Q: The starting design is a nanobody, and its target is a HEAT repeat domain-containing protein from Streptomycetaceae, possibly just one domain of it.

Target sequence: MPWRCIEAAGEPGDPDTLRAALHWFGLRRRGPLERLTPLAAHPDPTVRRELVRAVQGWSTPGVADLLDGLAADPHPDVREAVADVRAL

Starting nanobody: QVQLQESGGGLVQAGGSLRLSCVASGRSISTDIMVWFRQAPGKERKFVAAIEGSDTYYAESVKGRFTISRDNAKNTVHLQMNSLKPEDTAVYYCHSEDEEYDEGYWGKGTQVTVSS

How does the nanobody sit on the target?

A: It has no reliably predicted position, so its contacts cannot be assigned. Every structure and every effect on binding here is computed rather than measured. Residues are numbered sequentially along each chain, not by an antibody scheme.

Q: What does E99S, in the binder's CDR3 loop, do?

A: Predicted affinity stays about the same. The mutation trades a negative charge for a small hydroxyl side chain, but neither version is placed reliably enough to say what it touches. The starting design remains the current lead.

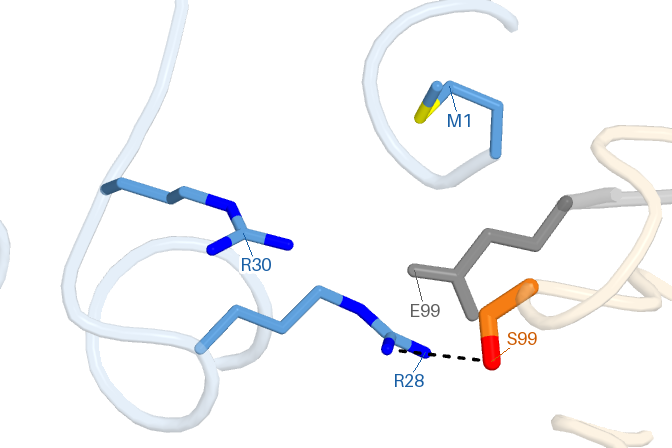
The binder's E99S is shown with target Met1, Arg28 and Arg30, with the old side chain in gray, the new one in orange and target residues in blue. Only one of the repeated predictions is pictured each time, with dashes for its possible hydrogen bonds; only those that persist from model to model count as bonds in the text.

Q: And Y57W, in CDR2?

A: This variant comes out behind in the prediction, so the binder keeps Tyr57. Tryptophan is also aromatic, but it is bulkier and lacks the hydroxyl. With the placement still uncertain, no contact explains the drop.

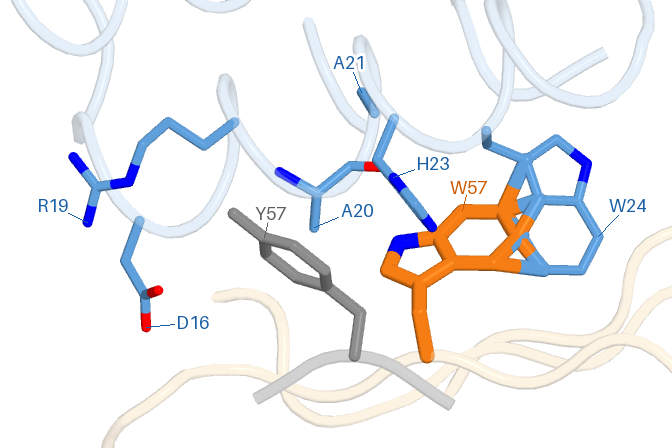
Y57W is shown with target Arg19, Ala20, His23 and Trp24.

Q: What about Y57R at the same position?

A: Predicted affinity falls, and Tyr57 stays. A flexible, positively charged side chain replaces the ring, but again there is no dependable model of the complex from which to read a cause.

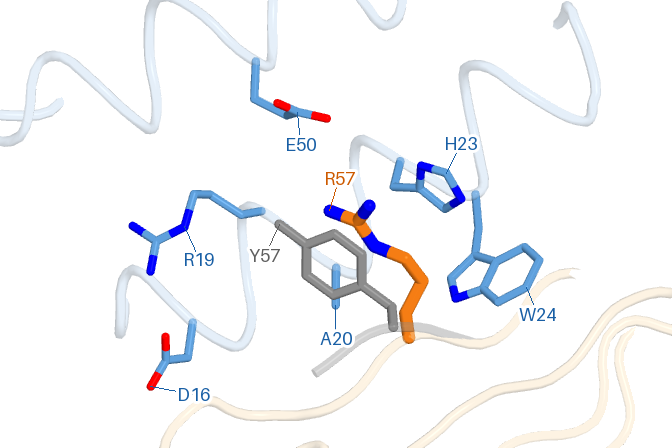
Y57R appears alongside target Asp16, Arg19, His23 and Glu50.

Q: How does E52L, also in CDR2, fare?

A: Predicted affinity rises, and this variant becomes the current lead. The nanobody now takes a defined position, with its Leu52 against target Trp24. A hydrophobic side chain suits the broad indole ring, which may help this version of the binder settle there.

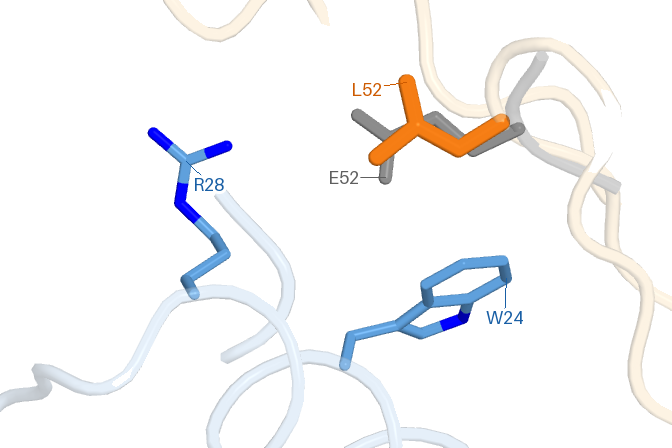
E52L is shown with target Trp24 and Arg28.

Q: What happens with A50Q and Y57D together in CDR2?

A: The pair comes out behind in the prediction and is dropped. In the current lead, binder Ala50 touches target Trp24, while binder Tyr57 lies along Arg19, Ala20 and His23 on a target helix. With both mutations, the placement becomes uncertain. Glutamine may crowd the tryptophan, and aspartate may cover the helix poorly, but their effects cannot be separated.

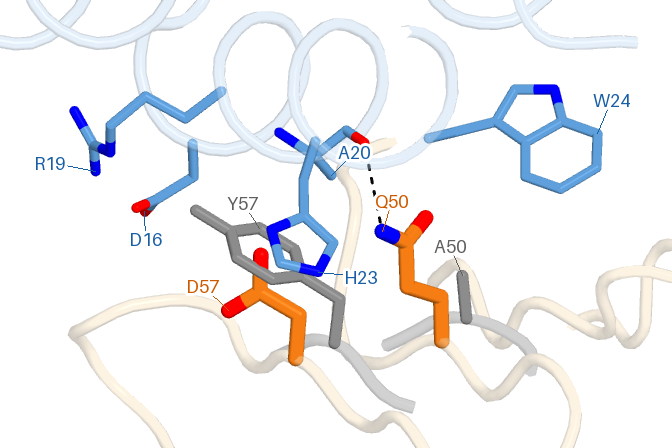
A50Q and Y57D are shown with target Arg19, Ala20, His23 and Trp24.

Q: What does D55E do in that loop?

A: It leaves predicted affinity essentially level. Glutamate carries the same charge one methylene farther out, and both side chains touch target Trp24 and Leu27. Elsewhere, binder Glu99 loses its salt bridge to target Arg28. The current lead is unchanged.

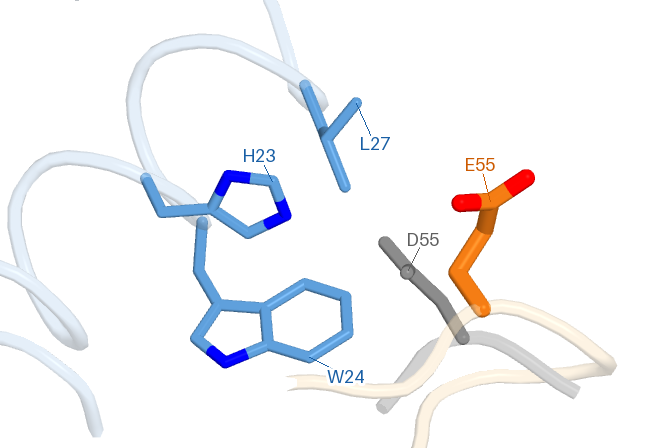
D55E appears with target His23, Trp24 and Leu27.

Q: And the opposite exchange in CDR3, E99D?

A: The prediction is about even, so the mutation is not carried forward. Binder Glu99 forms a salt bridge with target Arg28. The shorter Asp99 keeps that pairing, rests against the same arginine and also pairs with target Arg30. The added contacts bring no clear benefit, perhaps because charged groups must give up water to pair.

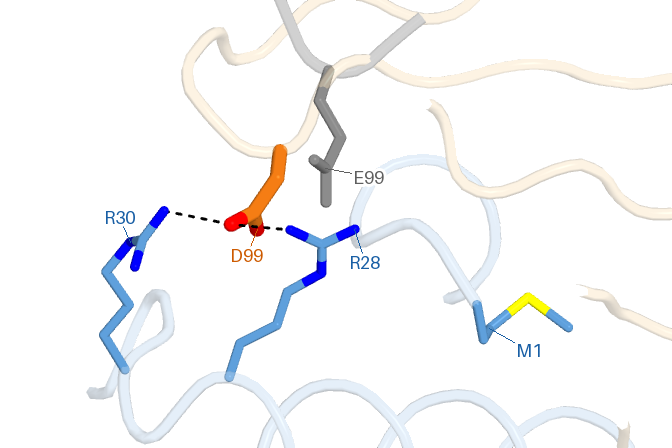
E99D is shown with target Met1, Arg28 and Arg30.

Q: What comes of combining I33D in CDR1 with Y57M in CDR2?

A: Predicted affinity falls, and neither is kept. Binder Ile33 touches target Pro2, and binder Tyr57 covers target Arg19, Ala20 and His23, whereas the variant cannot be placed with confidence. Putting a charge beside proline could be costly, as could removing the aromatic ring, and either or both may be responsible.

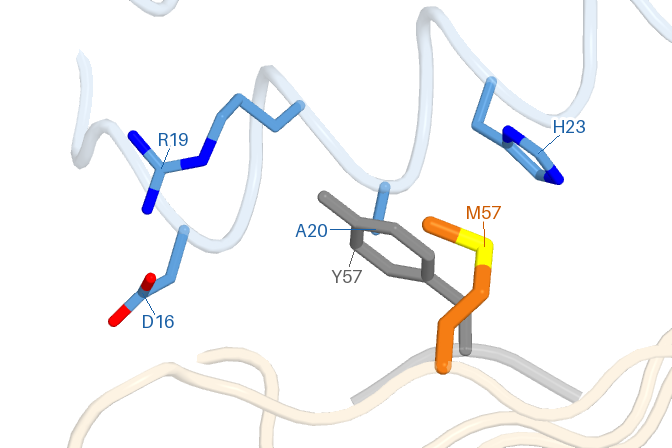
Y57M is shown with target Asp16, Arg19, Ala20 and His23.

Q: How about I33L in CDR1 with A59R in CDR2?

A: This variant comes out ahead in the prediction and becomes the current lead, with Leu52 still in place. Where binder Ile33 touches target Pro2, Leu33 meets Met1 and Trp24. Binder Ala59 simply rests against target Asp16, while Arg59 forms salt bridges with Asp14 and Asp16. In the framework, binder Glu60 gains a backbone hydrogen bond to target Asp16, and binder Lys46 loses its salt bridge to target Asp14.

Leucine plausibly suits the hydrophobic patch and arginine the acidic one, but they arrive together, so neither can take the credit alone.

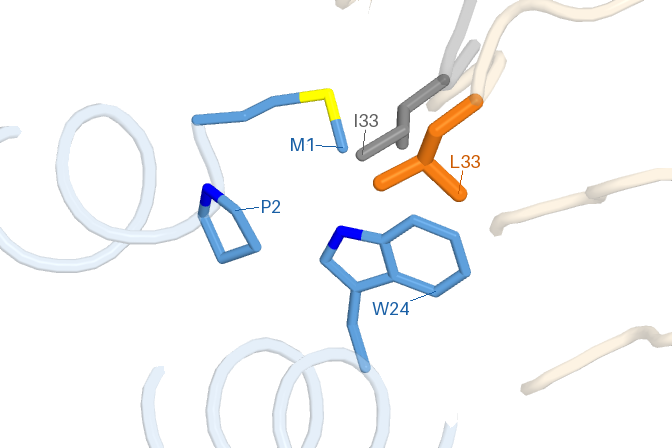
I33L appears with target Met1, Pro2 and Trp24.

Q: L52E restores the binder's original residue. What happens?

A: Predicted affinity rises, and the current lead now carries only I33L and A59R. Binder Leu52 offers just a nonpolar contact with target Trp24. Glu52 still lies against that ring, but also hydrogen-bonds to it and forms a salt bridge with target Arg28. Binder Phe47 gains contact with target Asp16 too.

Since the prediction prefers leucine in the starting design, the choice depends on context. Glutamate may be able to use these polar partners only once the other mutations hold the nanobody in position.

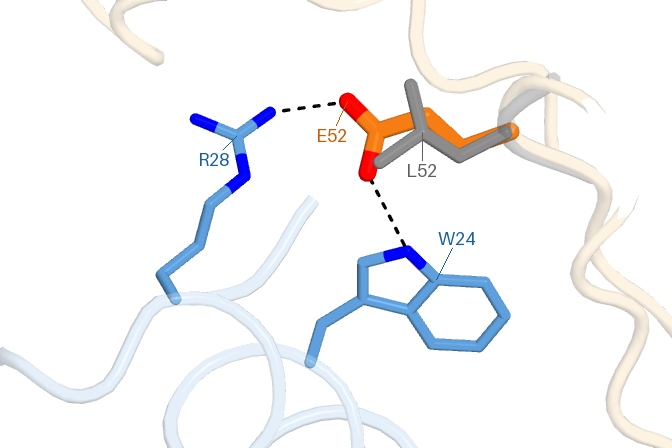
L52E is shown with target Trp24 and Arg28.

Q: What is the effect of R59H in CDR2?

A: Predicted affinity falls sharply. Binder Arg59 pairs with target Asp14 and Asp16, and with histidine the nanobody no longer has a reliable placement. Histidine is shorter and mostly uncharged at neutral pH, which suggests that this acidic patch needs reach, positive charge or both. Arg59 stays.

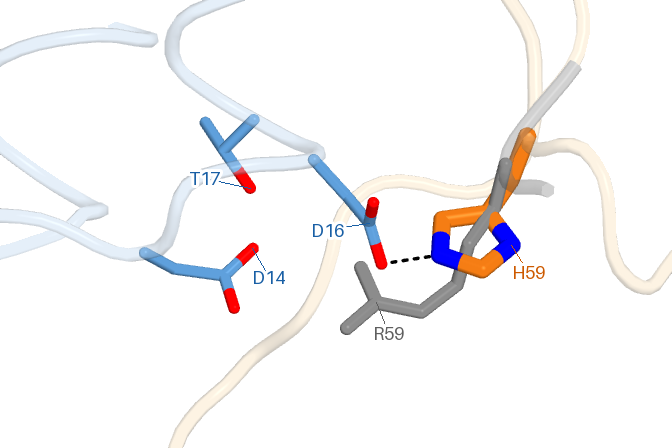
R59H appears with target Asp14, Asp16 and Thr17.

Q: And E97Y, in CDR3?

A: There is no clear change in predicted affinity. Binder Glu97 touches target Met1 and Arg4, whereas Tyr97 touches Pro2. Meanwhile, binder Glu99 gains a salt bridge to target Arg30, and binder Asp55 loses contact with target Leu27. These shifts may roughly cancel, and the current lead keeps Glu97.

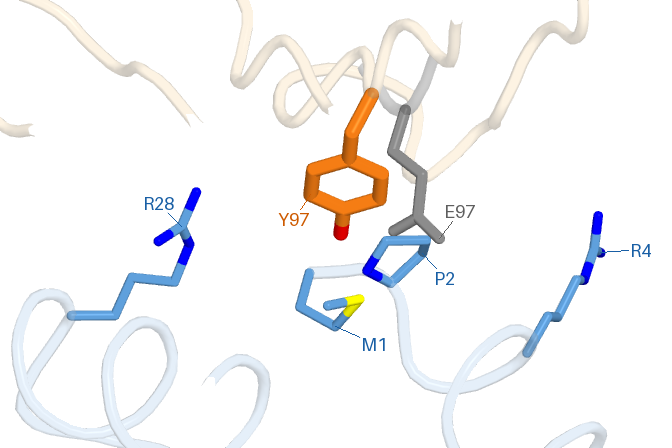
E97Y is shown with target Met1, Pro2, Arg4 and Arg28.

Q: How does L33T, in CDR1, compare?

A: It comes out behind in the prediction, so Leu33 stays. In the current lead, that leucine sits against target Pro2 and Trp24. Threonine keeps the Trp24 contact and hydrogen-bonds to target Arg28, but it misses Pro2, and binder Glu97 loses contact with target Arg4. The new hydrogen bond apparently does not make up for the smaller hydrophobic surface.

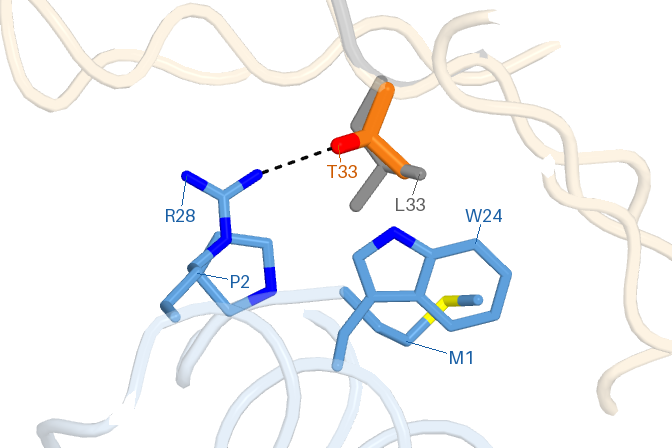
L33T appears with target Met1, Pro2, Trp24 and Arg28.

Q: What does D55E do on this current lead?

A: Here predicted affinity rises, and the mutation is carried forward. Binder Asp55 touches only target Leu27, while Glu55 also reaches Trp24 and hydrogen-bonds to His23. The same mutation is neutral in the earlier background, where aspartate already touches Trp24 and glutamate makes no such hydrogen bond. The extra length seems to help when it brings new partners within reach.

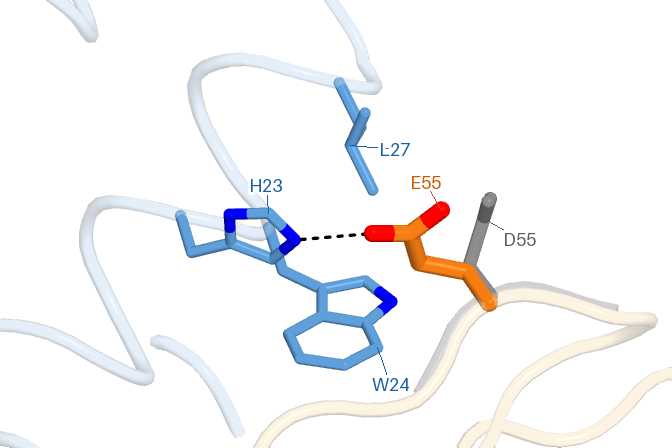
D55E is shown with target His23, Trp24 and Leu27.

Q: What about L33E, back in CDR1?

A: The variant comes out far behind in the prediction and is set aside. Binder Leu33 now nestles against target Met1 and Trp24, and with glutamate the whole placement becomes doubtful. A charge is probably poorly accommodated between these nonpolar side chains, in keeping with the milder loss for polar, uncharged threonine.

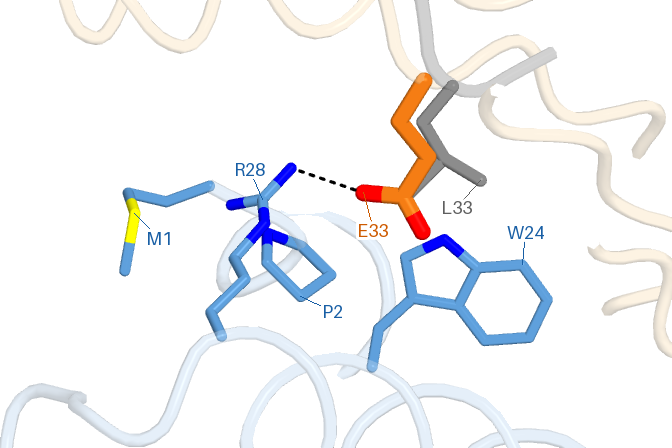
L33E is shown with target Met1, Pro2, Trp24 and Arg28.

Q: And E55W, in CDR2?

A: Predicted affinity falls steeply, so Glu55 stays. Like the glutamate, binder Trp55 hydrogen-bonds to target His23 and touches Trp24 and Leu27, and it also presses against His23. The losses lie elsewhere: binder Phe47, Glu52 and Tyr57 no longer rest against target Asp16, Trp24 and Arg19, respectively. The bulky ring may fit locally at the cost of shifting the wider interface.

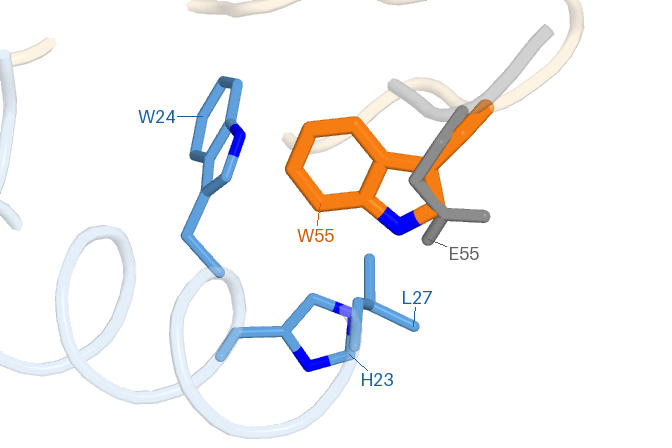
E55W appears with target His23, Trp24 and Leu27.

Q: Which design is best overall?

A: The one carrying I33L, D55E and A59R, which comes out far ahead of the start in the prediction. Its modelled interface is moderately confident, and whether it really binds is unknown.

Final nanobody: QVQLQESGGGLVQAGGSLRLSCVASGRSISTDLMVWFRQAPGKERKFVAAIEGSETYYRESVKGRFTISRDNAKNTVHLQMNSLKPEDTAVYYCHSEDEEYDEGYWGKGTQVTVSS

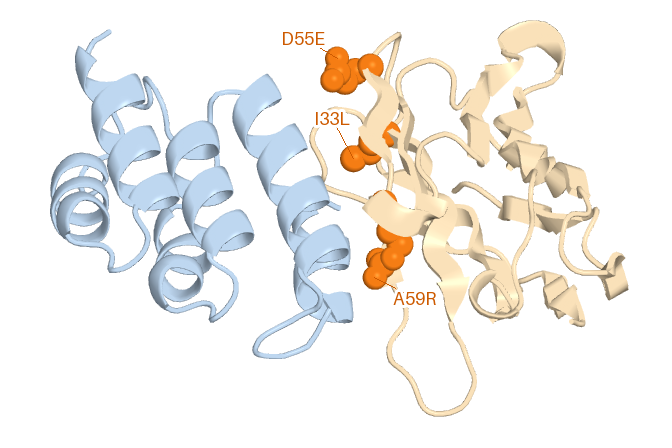
The whole final complex is shown with the target in pale blue, the binder in pale orange and the side chains changed by I33L, D55E and A59R as orange spheres.

Q: What does this target want from a binder?

A: The predictions favor a binder that surrounds target Trp24 and matches the charges on either side. On the binder, that means hydrophobic Leu33 against target Met1 and Trp24, and long, positive Arg59 facing target Asp14 and Asp16. With those in place, they favor Glu52 to engage target Trp24 and Arg28, and Glu55 to reach target His23. Binder Tyr57 covers the target helix from Arg19 to Trp24, and no variant replacing it comes out ahead.

The binder's framework Phe47 and CDR3 Tyr101 extend the modelled interface, although no mutation tests them, while the changes at binder positions 97 and 99 make little difference. The predictions argue against a polar or acidic residue at position 33, histidine at 59, tryptophan at 55, and tryptophan or arginine at 57. They also favor revisiting a position once its neighbours change, because the preferred side chains at 52 and 55 depend on the rest of the binder.